The target was a MerR HTH family regulatory protein from Verrucomicrobiaceae.

Target sequence: MSSAHSSPLPYESAETETRYSLEVIAELTGVDTATILHYREAGFIPPAERSPASQAIFDQEDLRQLRRIEHLRANCAVNDQGLRLILNLLDEVESLRQQVRQRW

Starting nanobody, numbered sequentially along the chain: QVQLVQSGGGLVQAGGSLRLSCAASVRNFSLYYVGWYRQAPGKQRELVADILANGRAVYADSGKGRFTISRDNAKNTVYLQMNRLKPEDTAVYYCHAEMVLLFTIEAWGQGTQVTVSS

Here is the predicted structure of the unmutated complex.
């Protein structure tokens, strides 16, 4: 039995629809607000969908990405170029893992 | 595979305390974000407490000051100590573990009912 069959929660969970203010996501990640805005401006997390007003609104994927970034920063001496490479590779690994699970 | 087994919970009077436990079946437990969520009937699941990568705890406002999350990496276990419980804390509580770098490696516990009578 795989946990993928018994764990539909992320697909149907309220977490996929949760929105965070800048202050809340800073508290949840331990990253100060100026740094979070820098990551968004630098393209490490995607911009909010359309409006500049929504730049201060974050979702569950943003939370996960900020946690990855802070883990890498805390445990590895990476500059922004290395961070981009690692994050792109992690995204590819995630995508491939999902493709394998869907096909089998 | 990550499997999470919860224990604790039950019925308690308002003002009382409960301690929830969640044991994980993984080799590298320190590489997981671990936390507690809850879902009351008819409501969306919400975060209760989480442990950051650096080991610091984060709490939702609803339990701040009353709840304490902790982890014991030697025992692969995360705990939620809940004090001064209120009827609005009544919910099913779930532990959650997610690998710090690969969030599709994750699991949820089976859920533990907490009921706080007024």
């Amino acid at each position: 039995m795989s946990s993928a069959h018994s764990s539909p929660l992320p697909y149907e969970s309220a977490e996929t629809e949760t929105r965070y203010s800048l202050e809340v996501i800073a508290e949840l990640t331990g990253v100060d607000t100026a740094t979070i805005l820098h990551y968004r401006e630098a393209g490490f997390i995607p911009p909010a969908e359309r409006s500049p007003a929504s730049q201060a609104i974050f979702d569950q994927e943003d939370l996960r990405q900020l946690r990855r970034i802070e883990h890498l920063r805390a445990n590895c001496a990476v500059n922004d170029q290395g961070l981009r490479l690692i994050l792109n590779l992690l995204d590819e690994v995630e995508s491939l893992r999902q493709q394998v699970r869907q096909r089998w | 595979q990550v499997q999470l087994v919860q224990s604790g919970g039950g019925l308690v009077q308002a003002g009382g305390s409960l301690r929830l436990s969640c044991a994980a079946s993984v080799r590298n437990f320190s590489l997981y974000y671990v936390g507690w969520y809850r879902q009351a009937p008819g409501k969306q699941r919400e975060l209760v407490a989480d442990i950051l990568a650096n080991g610091r705890a984060v709490y939702a406002d609803s339990g701040k000051g009353r709840f304490t999350i902790s982890r014991d990496n030697a025992k692969n276990t995360v705990y939620l100590q809940m004090n001064r419980l209120k009827p609005e804390d009544t919910a099913v509580y779930y532990c959650h573990a997610e690998m710090v770098l690969l969030f599709t490696i994750e699991a949820w516990g089976q859920g533990t009912q907490v009921t706080v009578s007024s």

Every structure and binding outcome here came from computational prediction, not measurement.

The first mutant was p.Tyr33Phe/p.Leu101Met/p.Leu102Lys/p.Glu106Trp. In CDR1, Tyr33 lay against target Arg67 and hydrogen-bonded to its backbone. In CDR3, Leu101 touched target Arg68, His71, Leu72 and Leu90, Leu102 touched target Val93 and Glu94, and Glu106 grazed target Arg64. The mutant was predicted to bind more loosely than the starting parent. It had no reliable pose, though losing a hydroxyl and putting a charge beside target Val93 were plausible costs.

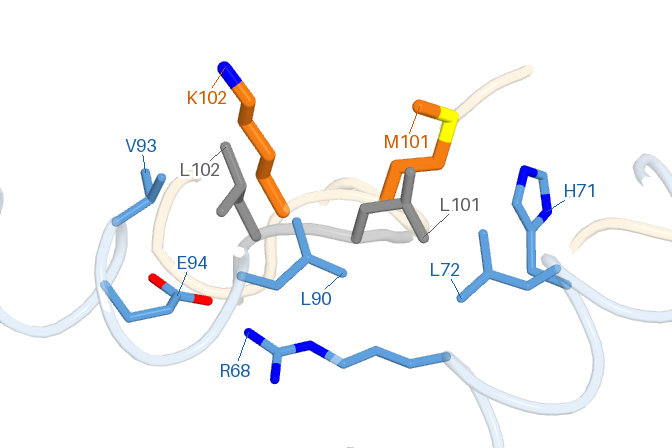
p.Leu101Met/p.Leu102Lys laid onto the parent's pose near target His71, Leu90 and Val93, with old side chains gray, new ones orange and target residues blue. Throughout, dashed lines are the polar contacts of just the one model drawn; the text goes by what most predictions agree on, which may be fewer bonds.

Next, p.Tyr33His/p.Leu52Phe changed the tyrosine on target Arg67 and a CDR2 leucine resting on target Thr29. Predicted binding was weaker than the parent's. No dependable pose emerged, leaving it unclear whether the shorter histidine or the bulkier phenylalanine was responsible.

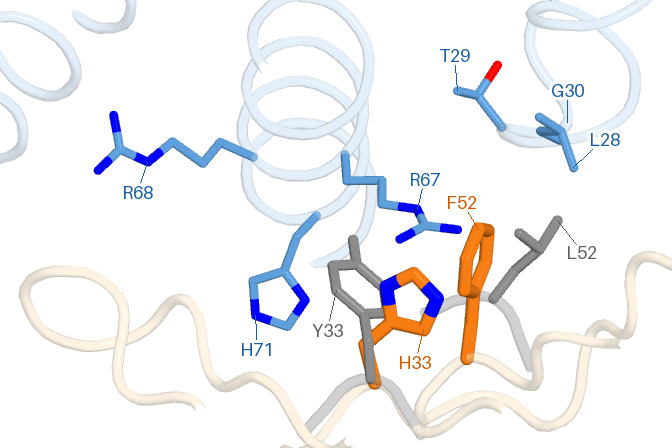
p.Tyr33His/p.Leu52Phe laid onto the parent's pose near target Thr29 and Arg67.

p.Phe103Trp/p.Thr104Ser altered the middle of CDR3. Phe103 touched target Arg64, Arg68 and Glu94, while Thr104 hydrogen-bonded to target Glu94 and Arg97. The predicted effect on binding was favorable, and this became the parent. In a shifted pose, Trp103 lay against target Arg64, Gln65 and Arg68, keeping the backbone bond to Glu94. Ser104 kept threonine's hydrogen bonds and added a backbone bond to target Glu94, while binder Val100 reached target Arg67. The broad indole probably suited the arginines, and the smaller serine may have let the loop settle closer.

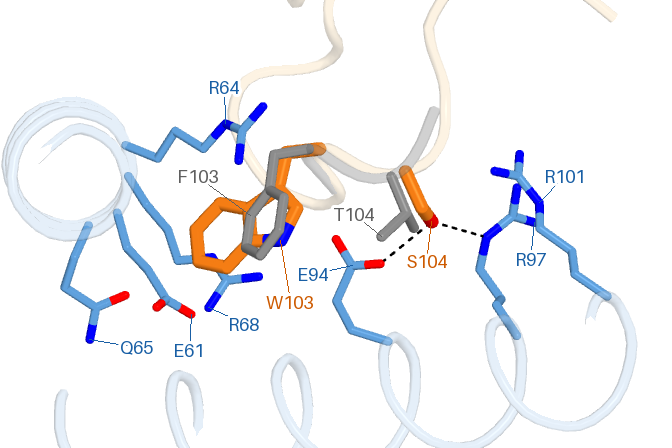
p.Phe103Trp/p.Thr104Ser with target Arg64, Gln65, Arg68, Glu94 and Arg97.

In p.Leu52Pro/p.Ile105Tyr, the outgoing Leu52 touched target Thr29 and now Arg67, and Ile105 in CDR3 leaned on target Arg97. Introducing the pair increased predicted affinity, so both were carried forward. Pro52 made no lasting target contact, whereas Tyr105 both lay against Arg97 and hydrogen-bonded to it. That bond may have helped, but proline could also have acted through the shape of CDR2.

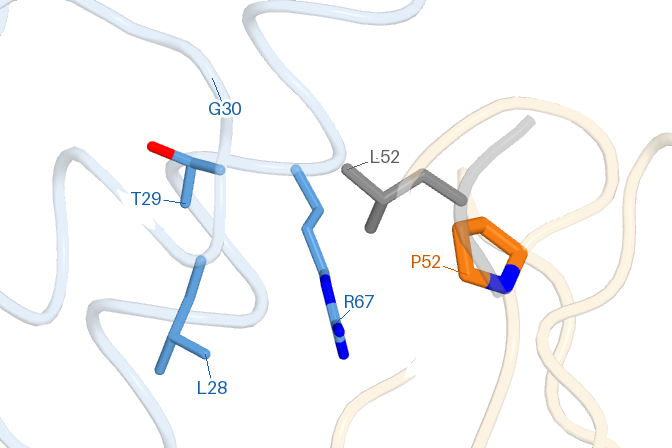
p.Leu52Pro beside target Leu28, Thr29, Gly30 and Arg67.

p.Glu98His/p.Leu102Val replaced a CDR3 glutamate salt-bridged to target Arg64 and a leucine now spanning target Leu90, Val93 and Glu94. Applied to the parent, it disfavored binding in the model. His98 touched Arg64 without a salt bridge, Val102 reached only Val93, and binder Tyr33 lost its hydrogen bond to target Arg67. Lost charge pairing and shorter hydrophobic reach were both likely costs.

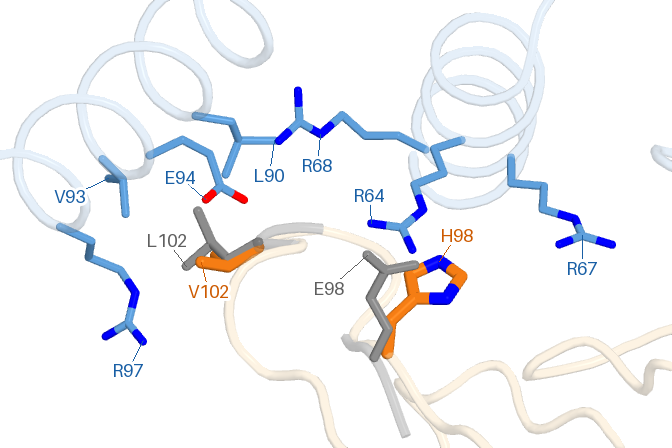
p.Glu98His/p.Leu102Val near target Arg64, Leu90, Val93 and Glu94.

Then came p.Leu31Phe/p.Tyr33Glu/p.Leu102Tyr/p.Tyr105Phe. Leu31 in CDR1 grazed target His71, Leu102 covered the patch around target Val93, and Tyr33 and Tyr105 hydrogen-bonded to target Arg67 and Arg97, respectively. The result was a far looser predicted binder than the parent. Yet Phe31 rested on target His71, Glu33 salt-bridged to Arg67, Tyr102 bonded to Arg97, and CDR2 gained contacts. However, the pose moved, Tyr102 missed target Leu90, and neither binder Ser104 nor Phe105 bonded to Arg97. Disturbing CDR3 may have outweighed the gains.

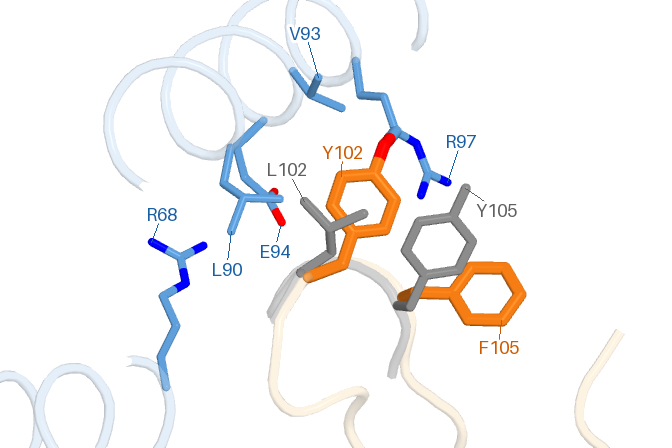
p.Leu102Tyr/p.Tyr105Phe with target Leu90, Val93, Glu94 and Arg97.

p.Arg56Thr/p.Glu98Ile/p.Val100Tyr/p.Leu101Thr spanned CDR2 and CDR3. Arg56 skimmed target Glu27, Glu98 paired with target Arg64, Val100 touched target Arg67 and His71, and Leu101 sat against target His71, Leu72 and Leu90. Modelled binding was much weaker than the parent's, with no trustworthy pose. Removing the acid, enlarging the valine and making the leucine polar could each have hurt.

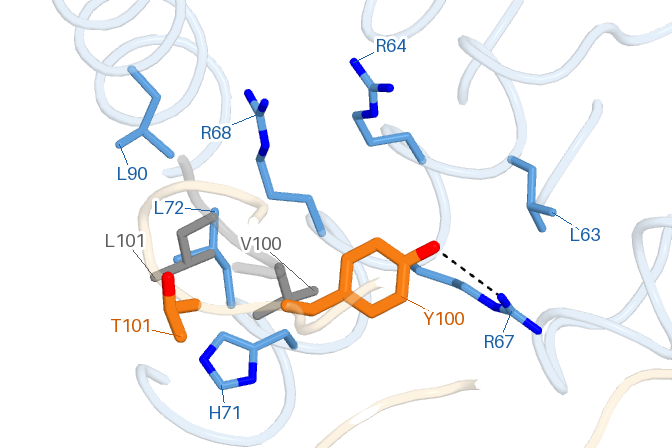
p.Val100Tyr/p.Leu101Thr near target Arg67, His71, Leu72 and Leu90.

p.Trp103Phe/p.Ser104Thr restored the starting residues where Trp103 covered target Arg64, Gln65 and Arg68, and Ser104 bonded to target Glu94 and Arg97. The computed call was strongly unfavorable. Phe103 missed Gln65 and binder Tyr33 lost its bond to target Arg67, although Thr104 kept serine's bonds and also reached target Gln98 and Arg101. This supported the Trp103/Ser104 pair in a second background without separating their contributions.

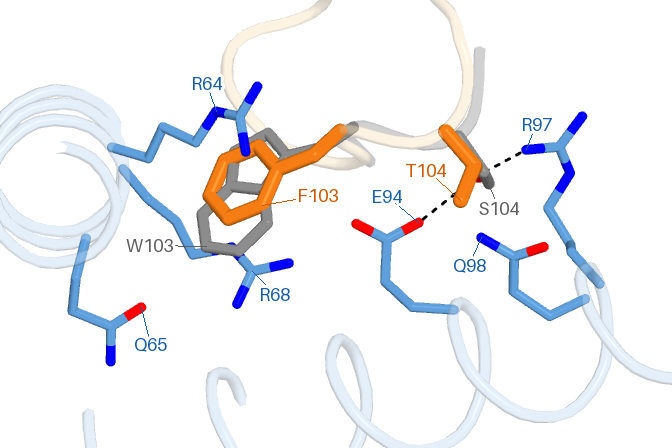
p.Trp103Phe/p.Ser104Thr with target Arg64, Gln65, Arg68, Glu94 and Arg97.

p.Leu101Ile/p.Ser104Met changed the leucine touching target His71, Leu72 and Leu90, along with the serine bonded to target Glu94 and Arg97. These substitutions sharply decreased predicted affinity. Ile101 kept the backbone bond to target Arg68 but fell short of Leu90, and Met104 touched its charged neighbors without hydrogen bonding. Side-chain branching may have mattered at 101, and polarity at 104.

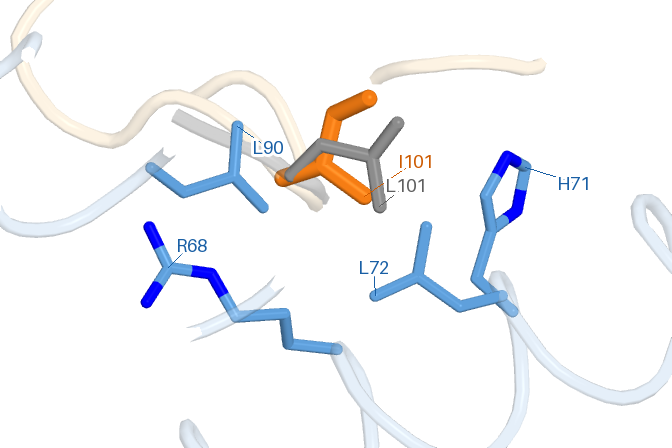
p.Leu101Ile among target Arg68, His71, Leu72 and Leu90.

p.Ser104Phe/p.Tyr105Lys replaced the neighboring residues that hydrogen-bonded to target Arg97. In the prediction, it heavily disfavored binding. The pose shifted, Phe104 merely rested on Arg97, and Lys105 found no stable partner. Binder Leu101 and Leu102 lost target Leu90 and Glu94, respectively, and binder Tyr33 lost its bond to target Arg67. A bulky ring and a positive charge beside arginine probably unseated the loop.

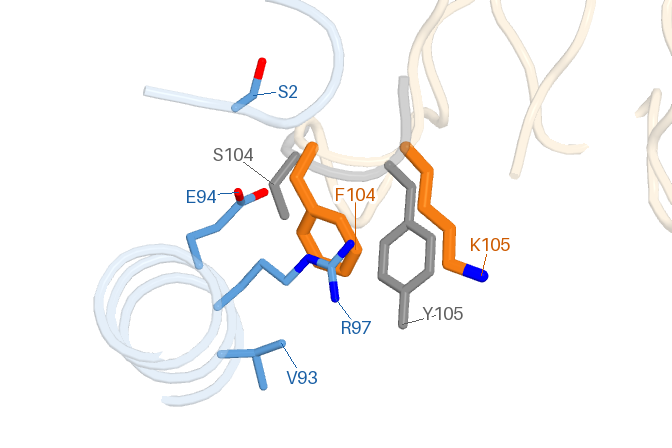
p.Ser104Phe/p.Tyr105Lys near target Val93, Glu94 and Arg97.

With p.Leu31Phe/p.Ser104Gly, the residues replaced were the leucine grazing target His71 and the serine bonded to target Glu94 and Arg97. The mutant was expected to bind far more loosely than the parent, and it could not be placed reliably. Glycine removed the hydroxyl and may have made CDR3 floppier, though Phe31 could also have contributed.

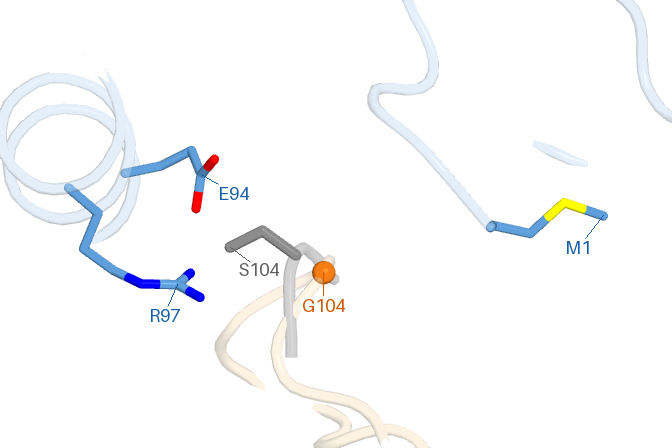
p.Ser104Gly beside target Glu94 and Arg97.

In the parent of p.Asp50Val/p.Val100Asn/p.Leu102Lys/p.Tyr105Glu, Asp50 in CDR2 salt-bridged to target Arg67, Val100 and Leu102 touched the surfaces around target His71 and Val93, and Tyr105 bonded to target Arg97. The mutant's predicted binding was much weaker. Its pose was uncertain, but removing an acid and making hydrophobic contacts polar seemed likely penalties.

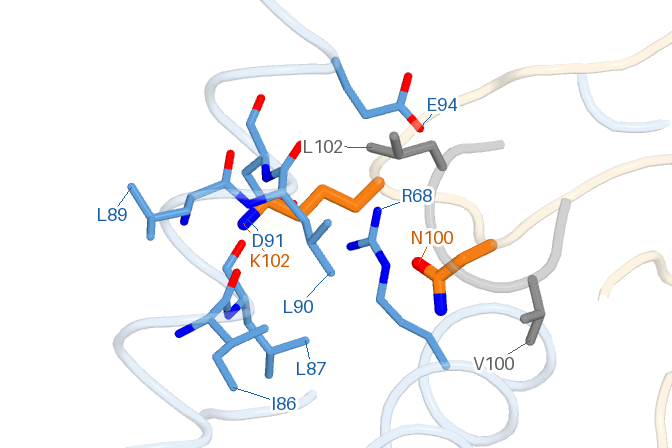
p.Val100Asn/p.Leu102Lys laid onto the parent's pose near target Arg68, Leu90 and Glu94.

p.Leu101Phe/p.Ser104Gly took away the leucine against target His71, Leu72 and Leu90 and the serine hydroxyl at target Glu94 and Arg97. The modelled effect was highly unfavorable, and no credible pose was found. The ring may have fitted poorly, but the glycine shared with an earlier mutant could have been enough.

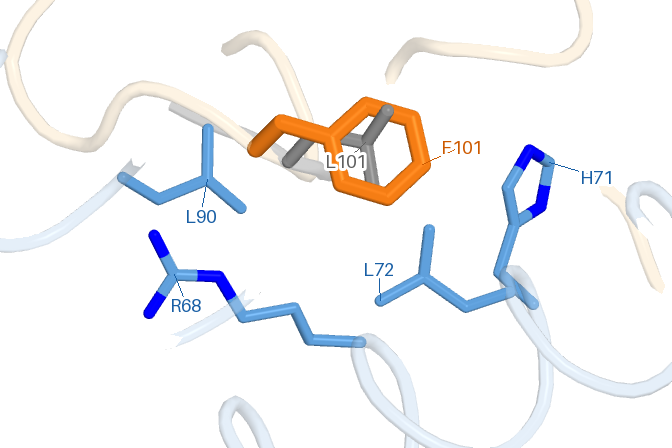
p.Leu101Phe among target Arg68, His71, Leu72 and Leu90.

p.Trp103Tyr/p.Ser104Gln exchanged the indole on target Arg64, Gln65 and Arg68 and the serine bonded to target Glu94 and Arg97. Introducing it greatly lowered expected affinity. Without a reliable pose the cause stayed open, but keeping an aromatic residue followed by a polar one was apparently insufficient.

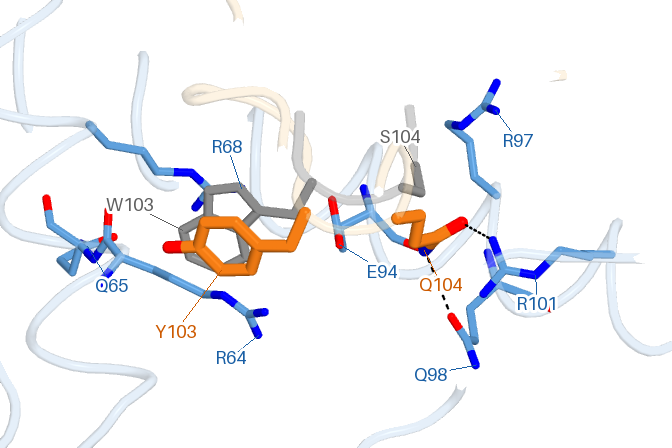
p.Trp103Tyr/p.Ser104Gln near target Arg64, Arg68, Glu94 and Arg97.

p.Ser104Arg/p.Tyr105Gln again replaced the hydroxyl-bearing pair at target Arg97. Applied to the parent, it was predicted to disfavor binding strongly, and no convincing complex formed. Arginine might have paired with target Glu94, but its length and the nearby target Arg97 and Arg101 probably worked against it.

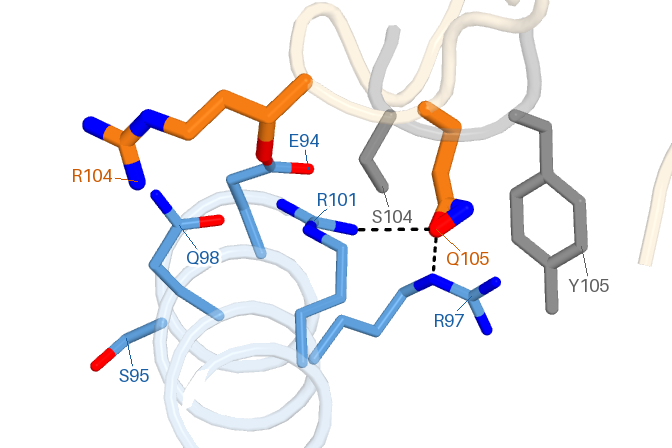
p.Ser104Arg/p.Tyr105Gln near target Glu94, Arg97 and Arg101.

p.Leu31Asn/p.Leu101Tyr/p.Trp103Thr/p.Ser104His changed both leucines near target His71, the tryptophan on target Arg64 and Arg68, and the serine at target Glu94 and Arg97. This gave a much looser binder than the parent in the model. Asn31 hydrogen-bonded to His71, Thr103 and His104 bonded to Glu94, and Tyr101 retained leucine's packing. But the pose moved, and the indole's packing was lost, as were the bonds from binder Tyr33, Glu98 and residue 101 to target Arg67, Arg64 and Arg68, respectively. The new polar contacts apparently could not compensate.

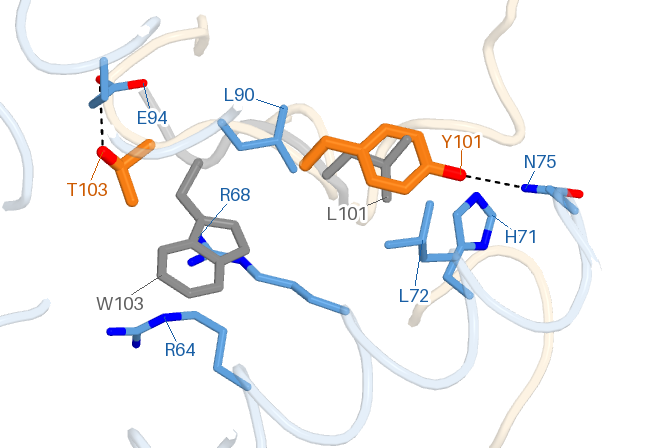
p.Leu101Tyr/p.Trp103Thr with target Arg64, Arg68, His71, Leu90 and Glu94.

For p.Ser104Pro/p.Tyr105Ser, both outgoing side chains bonded to target Arg97, and Ser104 also held target Glu94 through its side chain and backbone. Computed binding was far weaker than the parent's, with no dependable pose. Proline has neither a hydroxyl nor a backbone NH, so it probably could not reproduce that arrangement, and Ser105 offered little packing surface.

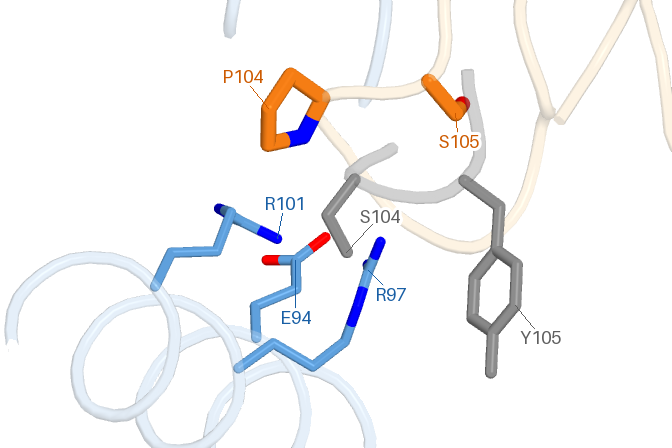
p.Ser104Pro/p.Tyr105Ser near target Glu94, Arg97 and Arg101.

p.Tyr33Asp/p.Pro52Leu/p.Arg56Tyr/p.Tyr105Ile touched every CDR. Tyr33 and Tyr105 bonded to target Arg67 and Arg97, respectively, Pro52 had no lasting contact, and Arg56 skimmed target Glu27. The predicted call was favorable, making this the parent. Tyr56 hydrogen-bonded to the backbone of target Glu27 and covered target Thr29 and Gly30, while Leu52 regained target Thr29 and Arg67. Asp33 only brushed Arg67, and Ile105 leaned on Arg97. Binder Leu31 also settled on target His71, and framework Lys64 paired with target Glu27.

Since 52 and 105 had reverted, only Asp33 and Tyr56 distinguished this design from the earlier p.Phe103Trp/p.Thr104Ser parent. The contacts pointed to Tyr56 as the likelier contributor, although it was never tested alone.

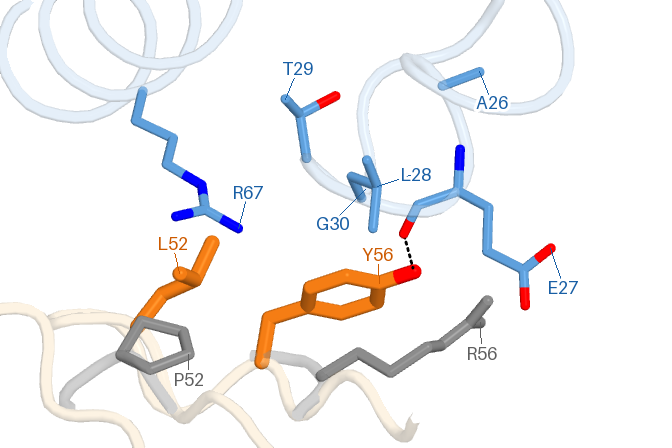
p.Pro52Leu/p.Arg56Tyr with target Glu27, Thr29, Gly30 and Arg67.

p.Ala53Glu/p.Ile105Ser replaced a CDR2 alanine grazing target His71 and the isoleucine on target Arg97. Introducing it caused a large drop in predicted affinity. Glu53 bonded to His71, Ser105 bonded to Arg97, and both Glu53 and binder Asp33 salt-bridged to target Arg67. In the shifted pose, however, binder Asp50 lost Arg67, Leu52 left target Thr29, and Tyr56 lost its bond to target Glu27. The added acid may have competed for Arg67 and displaced CDR2, while serine gave up packing on Arg97.

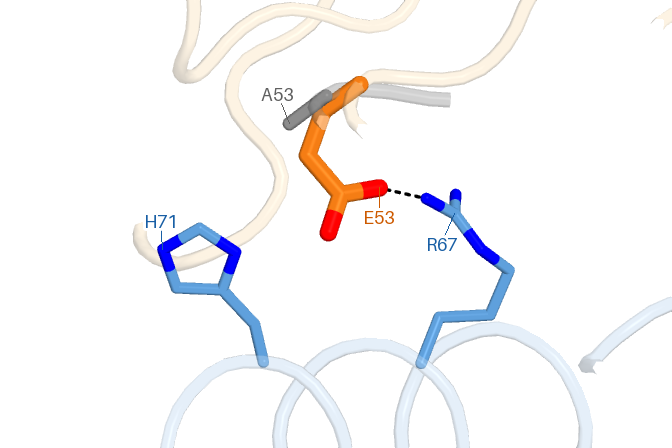
p.Ala53Glu beside target Arg67 and His71.

The best design overall therefore carried p.Tyr33Asp/p.Arg56Tyr/p.Phe103Trp/p.Thr104Ser relative to the start. It was predicted to bind far better than the starting nanobody, with moderate confidence in the modelled interface.

Final sequence: QVQLVQSGGGLVQAGGSLRLSCAASVRNFSLYDVGWYRQAPGKQRELVADILANGYAVYADSGKGRFTISRDNAKNTVYLQMNRLKPEDTAVYYCHAEMVLLWSIEAWGQGTQVTVSS

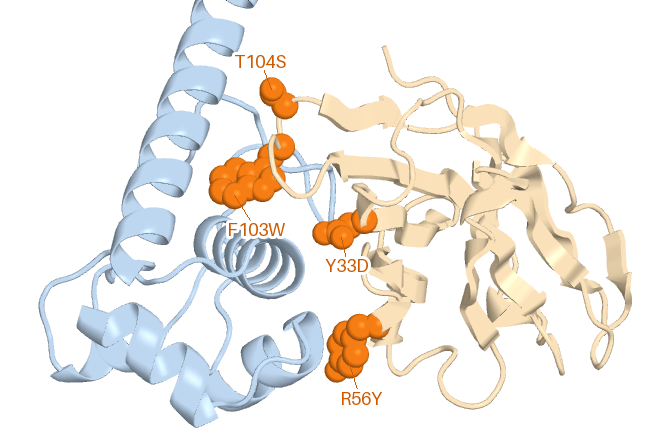
The whole final complex, with the target pale blue, the binder pale orange and side chains differing from the start shown as orange spheres.

The predictions favored a CDR3 with aliphatic Val100, Leu101 and Leu102 across target His71, Leu72, Leu90 and Val93, followed by a broad Trp103 on target Arg64, Gln65 and Arg68. They favored a small hydroxyl at binder 104, bonded to target Glu94 and Arg97, and isoleucine or tyrosine at 105 to lie against that arginine. Elsewhere in the binder, they retained Glu98 near target Arg64, Asp50 paired with target Arg67 and Lys64 paired with target Glu27, with Leu52 and Tyr56 covering the region around target Thr29.

Mutants that replaced Ser104, changed the CDR3 leucines, removed those acids or put small or charged residues at 105 all had weaker predicted binding. Every substitution came with others, so these preferences remained inferences. Extra hydrogen bonds and salt bridges did not appear worth having when they displaced the existing packing.